Student: The target is human IgGFc-binding protein (FCGBP): AECQAWGDPHYVTLDGHRFNFQGTCEYLLSAPCHGPPLGAENFTVTVANEHRGSQAVSYTRSVTLQIYNHSLTLSARWPRKLQVDGVFVTLPFQLDSLLHAHLSGADVVVTTTSGLSLAFDGDSFVRLRVPAAYAGSLCGLCGNYNQDPADDLKAVGGKPAGWQVGGAQGCGECVSKPCPSPCT

The starting nanobody is: QVQLVESGGALVQPGGSLRLSCAASGFTFSDYYMRWYRQAPGKEREWVAAIMDSGDYTKYEDSVKGRFTISRDDARNTVYLQMNSLKPEDTAVYYCAKEEWYTGEDHWGQGTQVTVSS

Co-folded model of the target and the binder:
């Protein structure tokens, strides 16, 4: 299944639930809630969002995958580049037999032997693909991966800001007040 | 198994227009992100445009924004590139591509030649 964050931003969960959310903090996109299923690799995917001129909407500035005790970051500040553990690497990049990263159009695509895959277009479009082995075990903006879109925000009471994991003061300012609606 | 067949390339004068087509087969076309690339003589292949599987999102390389439009027709398994206000710098072989995450590069066709000259 694929989770998406695109535009300003529109989210599509692993279960197909669609919502808009304009927070500007760091948020959990996906991780196993209580550790991974038996035999599956643990991971964490987080996003950091920002305004880009308008206070009404936000955009994904960067995405970080933590897996295999490494941290891989893709960012709009350096399109078509990858940092691994804070250090830029040359693409295409291979980490042992565990993961591979390469360019695909505007995207940097990271694929792993665990089946988890991530793409970021250097601007605002994130795609996360998660194998079926993780079904029912996940938390975050991408939902719980149980094939029921209706319950994907239930753990945070329907409020995507409940998945905040970091950020500067004021980054969740629209959470408690209506933002101007819709995406551009 | 995957086949991408580009067509529509021609010689045109600066300021002219062309529409490129790419017929796709051997995969479920509607499930895939599609792209156009181009390669000028003596230069590396460069990405030009992309369209999401749903068609809801398109993205363009800066030098073609406002002049080129990518579109798709899932009923005909075809992706298009409408090229307007063509410049000599647009002279290249244009390739249609199917996004590939696991093979290290997109799958692309044989290409179609676009030449812009007076």
């Amino acid at each position: 299944a694929e989770c998406q964050a695109w535009g300003d931003p529109h989210y599509v969960t692993l279960d197909g639930h669609r919502f808009n959310f304009q927070g500007t903090c760091e948020y959990l996109l996906s991780a196993p809630c209580h550790g991974p299923p038996l035999g599956a690799e643990n991971f964490t995917v987080t996003v950091a969002n920002e305004h880009r001129g308008s206070q009404a909407v936000s955009y994904t500035r960067s995405v970080t995958l933590q897996i295999y005790n490494h941290s891989l970051t893709l960012s709009a500040r350096w399109p078509r580049k990858l940092q691994v553990d804070g250090v830029f690497v040359t693409l295409p990049f291979q980490l042992d037999s565990l993961l591979h990263a390469h360019l695909s159009g505007a995207d940097v695509v990271v694929t792993t032997t665990s089946g988890l895959s991530l793409a970021f277009d250097g601007d605002s479009f994130v795609r996360l693909r998660v194998p079926a082995a993780y079904a029912g075990s996940l938390c975050g903006l991408c939902g719980n991966y149980n094939q029921d879109p209706a319950d994907d925000l239930k753990a945070v009471g329907g409020k995507p800001a409940g998945w905040q994991v970091g950020g500067a003061q004021g980054c969740g300012e629209c959470v408690s007040k209506p933002c101007p609606s819709p995406c551009t | 198994q995957v086949q991408l067949v580009e067509s529509g390339g021609a010689l045109v004068q600066p300021g002219g227009s062309l529409r490129l087509s790419c017929a796709a087969s051997g995969f479920t076309f509607s499930d895939y992100y599609m792209r156009w690339y181009r390669q000028a003589p003596g230069k590396e292949r460069e990405w030009v445009a992309a369209i999401m599987d749903s068609g809801d999102y398109t993205k363009y390389e800066d030098s073609v924004k406002g002049r080129f439009t990518i579109s798709r027709d899932d009923a005909r398994n075809t992706v298009y590139l409408q090229m307007n206000s063509l410049k000599p710098e647009d002279t290249a072989v244009y390739y249609c591509a199917k996004e590939e995450w696991y093979t290290g590069e997109d799958h692309w066709g044989q290409g179609t030649q676009v030449t812009v000259s007076s």

Tutor: Every structure and binding effect here is computed, not measured.

Student: Numbering each chain sequentially, what about editing binder Tyr33 to Gln, Tyr57 to Ile and Trp101 to Asp?

Tutor: Tyr33 touches target Phe125 and Arg127, Tyr57 meets target Trp6, Asp121 and Phe125, and Trp101 covers a target patch including Val109, Ala119 and Arg129. The candidate underperforms badly in silico, with no reliable pose. Lost aromatic packing is a plausible cause.

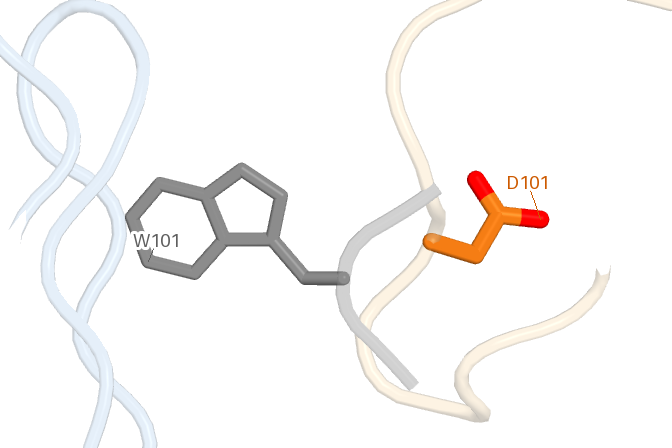
Trp101 to Asp, with the old binder overlaid on the new pose: old side chain gray, new orange, and no target residue (otherwise blue) near enough to draw. Throughout, dashed lines are the polar contacts of just the one model drawn; the discussion ignores those that don't recur across predictions.

Student: From the start again, Ala50 to Phe, Met52 to Asn, Asp53 to Pro and Thr103 to Glu?

Tutor: Only Met52 has a steady contact, with target Phe125. The set is predicted to be helpful and becomes the running best. Asn52 lets go, but Phe50 lies against target Phe125 and Arg127, perhaps covering them better, and binder Tyr33 gains hydrogen bonds to target Glu2 and Gln4.

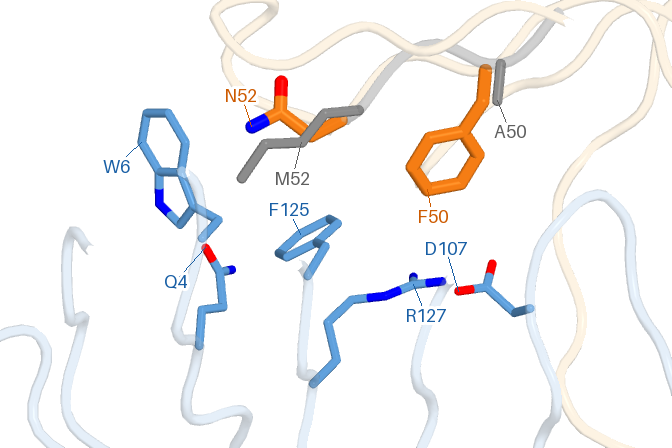
Ala50 to Phe and Met52 to Asn, near target Phe125 and Arg127.

Student: Asp56 to Glu, with Glu103 to Thr?

Tutor: Asp56 rests on target Trp6, while Glu103 has no regular partner. The pair is predicted to be very harmful. No dependable pose emerges, and the contacts don't explain why.

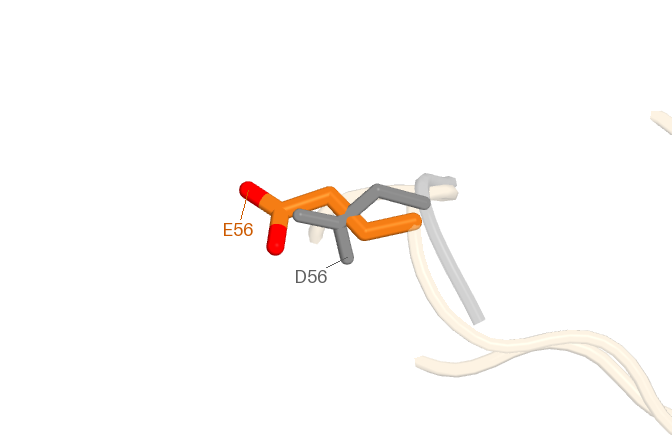
Asp56 to Glu, with the old binder overlaid on the new pose and no target residue in range.

Student: What about Glu99 to Asp?

Tutor: Glu99 forms salt bridges with target Arg127 and Arg129. This edit underperforms in silico. Asp99 holds only Arg127, probably because it is too short to reach both.

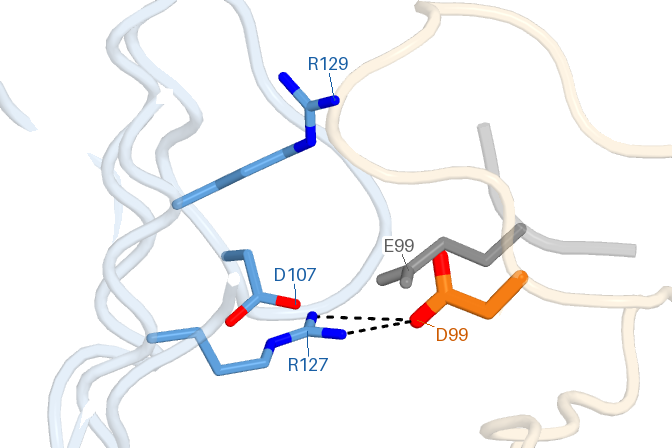
Glu99 to Asp, near target Asp107, Arg127 and Arg129.

Student: Asp56 to Val, Trp101 to Ala and Glu105 to Thr?

Tutor: Asp56 meets target Trp6, Trp101 covers its patch, and Glu105 grazes target His102. In silico, the candidate underperforms severely and finds no convincing pose. Losing the large indole ring is the likeliest cause, though it isn't isolated.

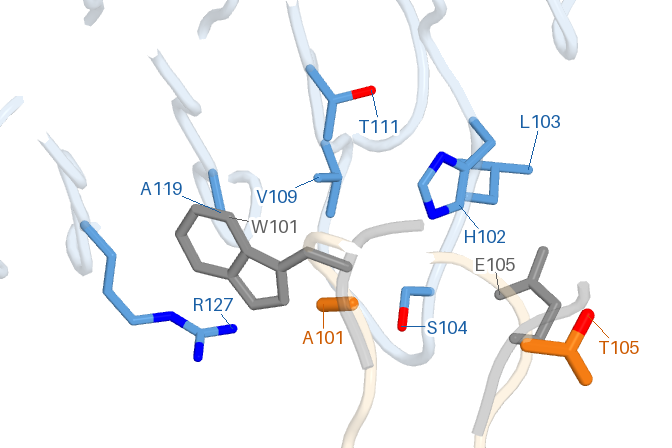
Trp101 to Ala and Glu105 to Thr, near target His102, Val109 and Ala119.

Student: Asn52 to Arg and Pro53 to Asp?

Tutor: Neither old residue steadily touches the target. The pair is predicted to be harmless, and the running best stays. Arg52 reaches target Gln4, Trp6 and Phe125, but repulsion from target Arg18 and salt bridges lost elsewhere may cancel the gain.

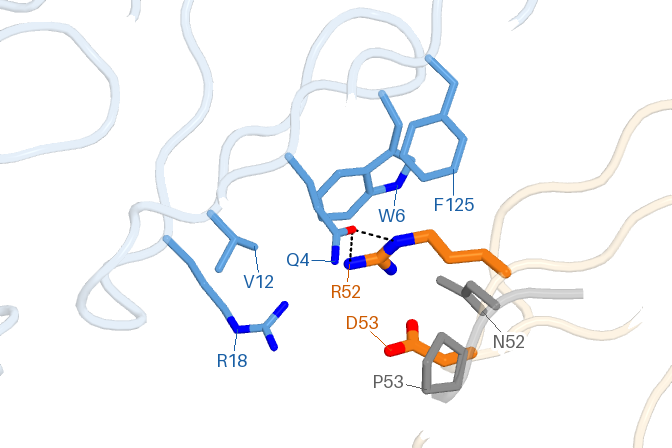
Asn52 to Arg and Pro53 to Asp, near target Gln4, Trp6 and Arg18.

Student: How about Arg35 to Leu, Trp101 to Met and Glu103 to Gln?

Tutor: Arg35 hydrogen-bonds to target Ser104 and pairs with target Asp107, Trp101 fills its patch, and Glu103 is free. Together the edits are predicted to be harmful. Leu35 only skims the target and Met101 keeps just target Arg129, losses that seem to outweigh Gln103's new bond to the backbone of target Thr112.

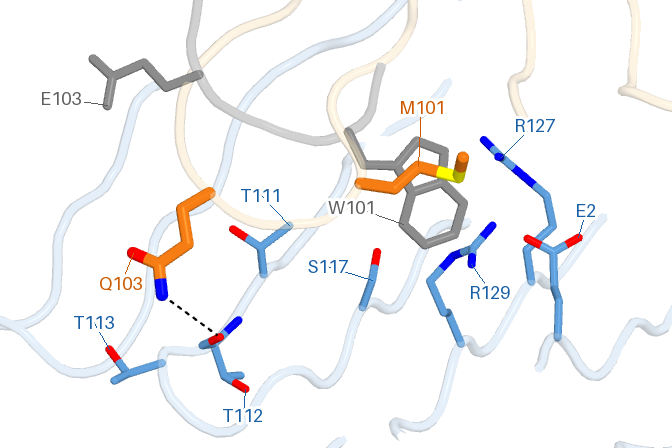
Trp101 to Met and Glu103 to Gln, near target Thr112 and Arg129.

Student: Phe50 to Ser, Asn52 to Tyr, Pro53 to Asp and Asp56 to Glu?

Tutor: Phe50 touches target Phe125 and Arg127, Asp56 touches target Trp6, and the others lack partners. This candidate outperforms the running best in silico and replaces it. Tyr52 takes over Phe50's packing and adds a hydrogen bond to target Asp107, which may explain the gain.

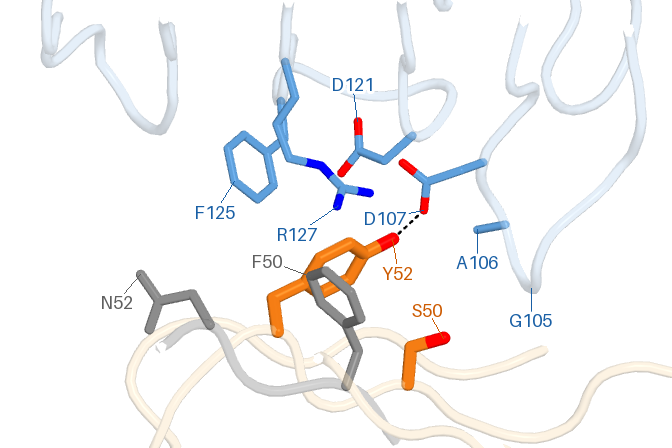
Asn52 to Tyr and Phe50 to Ser, near target Asp107, Phe125 and Arg127.

Student: Tyr33 to Val, Ser50 to Gln, Glu56 to Val, Gly104 to Asn and Asp106 to Tyr?

Tutor: Tyr33 leans on target Phe125 and Arg127, Asp106 bonds to target Ser104, and the rest make glancing contacts. The set is predicted to be neutral and isn't kept. Gln50's hydrogen bonds to target Ala106 and Asp107 may offset the packing that the smaller Val33 gives up.

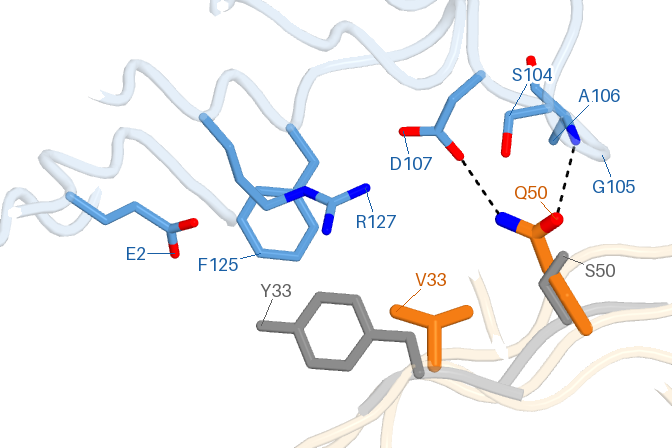
Ser50 to Gln and Tyr33 to Val, near target Ala106, Asp107 and Arg127.

Student: And Arg35 to Thr, Glu99 to Tyr and Asp106 to Ser?

Tutor: Arg35 and Glu99 pair with target Asp107 and Arg127 respectively, while Arg35 and Asp106 bond to target Ser104. The combination is predicted to be very harmful. Tyr99 hydrogen-bonds to both charged target residues, but that apparently cannot replace the lost salt bridges and side-chain bonds to Ser104.

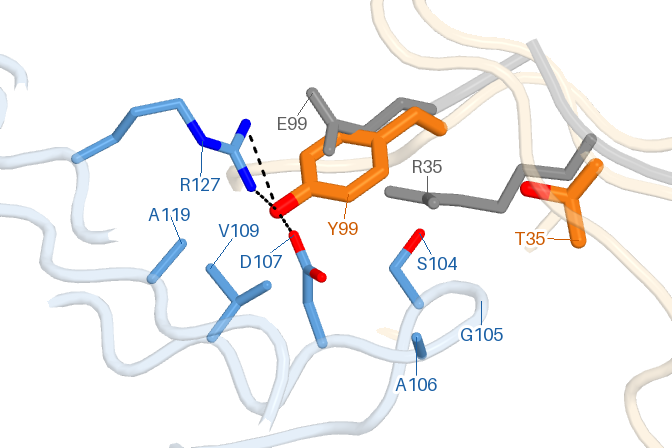
Glu99 to Tyr and Arg35 to Thr, near target Ser104, Asp107 and Arg127.

Student: Tyr32 to Glu, Tyr33 to Phe, Ser50 to Thr, Tyr52 to Met and Asp53 to Ser?

Tutor: Tyr33 and Tyr52 share target Phe125 and Arg127, Tyr52 also bonds to target Asp107, and the others touch little or nothing. The candidate outperforms in silico and is carried forward. Phe33 preserves its packing, while Met52 keeps only Phe125, so the contacts don't account for the improvement.

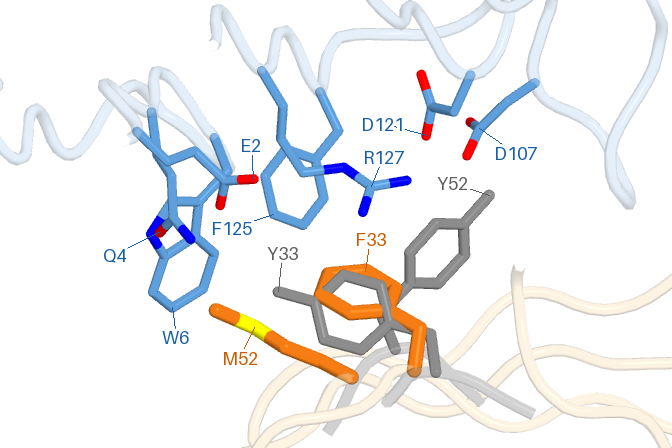
Tyr52 to Met and Tyr33 to Phe, near target Asp107, Phe125 and Arg127.

Student: Phe33 to Tyr, with Glu105 to Tyr?

Tutor: Phe33 sits against target Phe125 and Arg127, and Glu105 brushes target His102. These edits are predicted to be harmless but aren't adopted. Both tyrosines repeat the old contacts, probably why little changes.

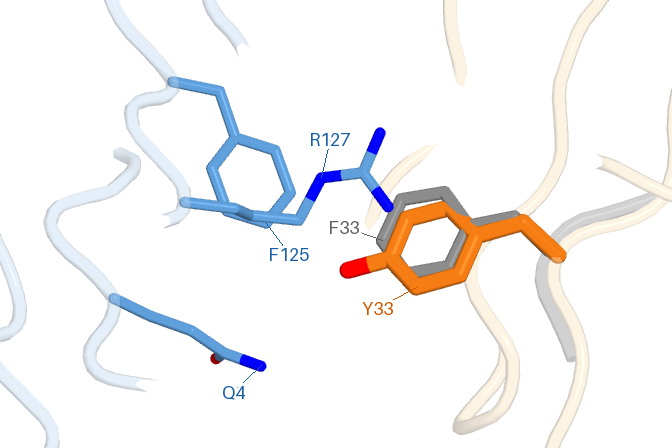
Phe33 to Tyr, near target Gln4, Phe125 and Arg127.

Student: Ser53 to Pro and Glu100 to Asp?

Tutor: Ser53 has no lasting contact, and Glu100's backbone bonds to target His102. The pair is predicted to be slightly helpful, giving a new running best. Asp100 merely grazes the target and Pro53 stays clear. Proline might stiffen its loop, but the contacts offer no explanation.

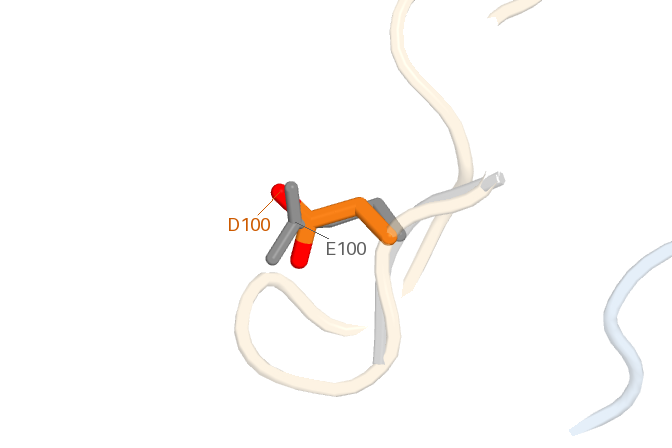
Glu100 to Asp, with no target residue close enough to draw.

Student: What does Arg35 to Tyr do?

Tutor: Arg35 contacts target Ser104 and Gly105 and forms a salt bridge with target Asp107. The edit underperforms by a wide margin in silico. Tyr35 retains the Ser104 and Gly105 contacts but loses the bridge, suggesting that the positive charge is what matters.

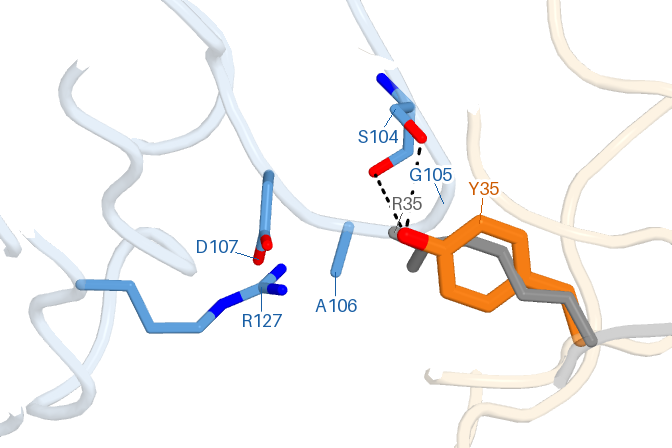
Arg35 to Tyr, near target Ser104, Gly105 and Asp107.

Student: Phe33 to Tyr, Met52 to Asn and Asp100 to Glu?

Tutor: Phe33 meets target Phe125 and Arg127, Met52 now spans target Trp6 and Phe125, and Asp100 skims target His102 and Ser104. The candidate ties in silico, so the running best stands. Asn52 loses its contacts while Glu100 regains the backbone bond to His102, possibly an even trade.

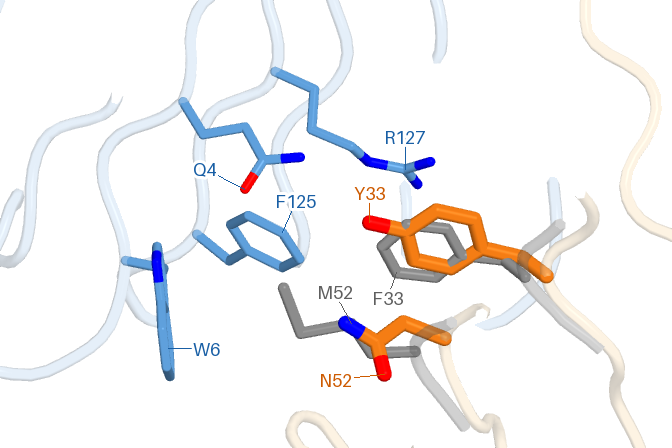
Phe33 to Tyr and Met52 to Asn, near target Trp6, Phe125 and Arg127.

Student: Glu32 to Tyr and Phe33 to Tyr?

Tutor: Glu32 has no steady partner, and Phe33 lies on target Phe125 and Arg127. The pair is predicted to be slightly harmful. The contacts are unchanged and leave this unexplained.

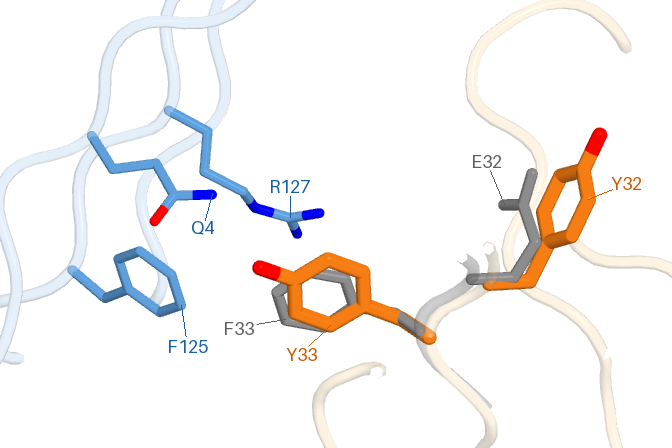
Phe33 to Tyr and Glu32 to Tyr, near target Phe125 and Arg127.

Student: Which design is best overall?

Tutor: The one carrying Tyr32 to Glu, Tyr33 to Phe, Ala50 to Thr, Asp53 to Pro, Asp56 to Glu, Glu100 to Asp and Thr103 to Glu. It far outperforms the start in silico: QVQLVESGGALVQPGGSLRLSCAASGFTFSDEFMRWYRQAPGKEREWVATIMPSGEYTKYEDSVKGRFTISRDDARNTVYLQMNSLKPEDTAVYYCAKEDWYEGEDHWGQGTQVTVSS

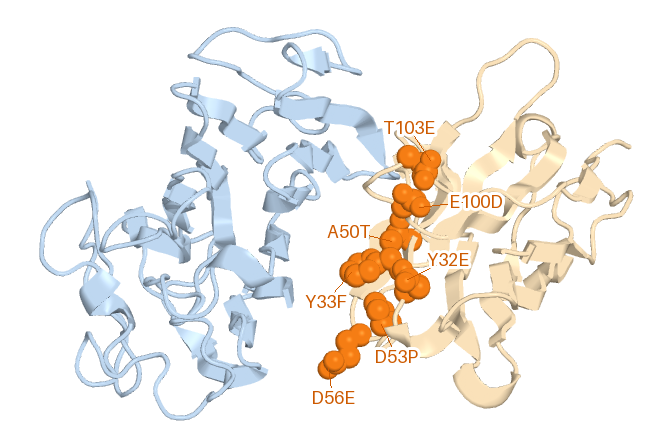
The final complex, target pale blue and binder pale orange, with side chains that differ from the start as orange spheres.

Student: What does this target want from a binder?

Tutor: The predictions favor complementary charges: binder Arg35 for target Asp107, and binder Glu99, long enough to reach target Arg127 and Arg129. They also favor broad packing, with binder Trp101 over the strands bearing target Val109 and Ala119, and binder Phe33, Met52 and Tyr57 around target Phe125.

Binder positions 33, 50, 52 and 53 accept varied side chains and are the places to explore. The predictions argue against removing the charge at 35, shortening 99 or shrinking 101, although Trp101 is only ever replaced alongside other edits.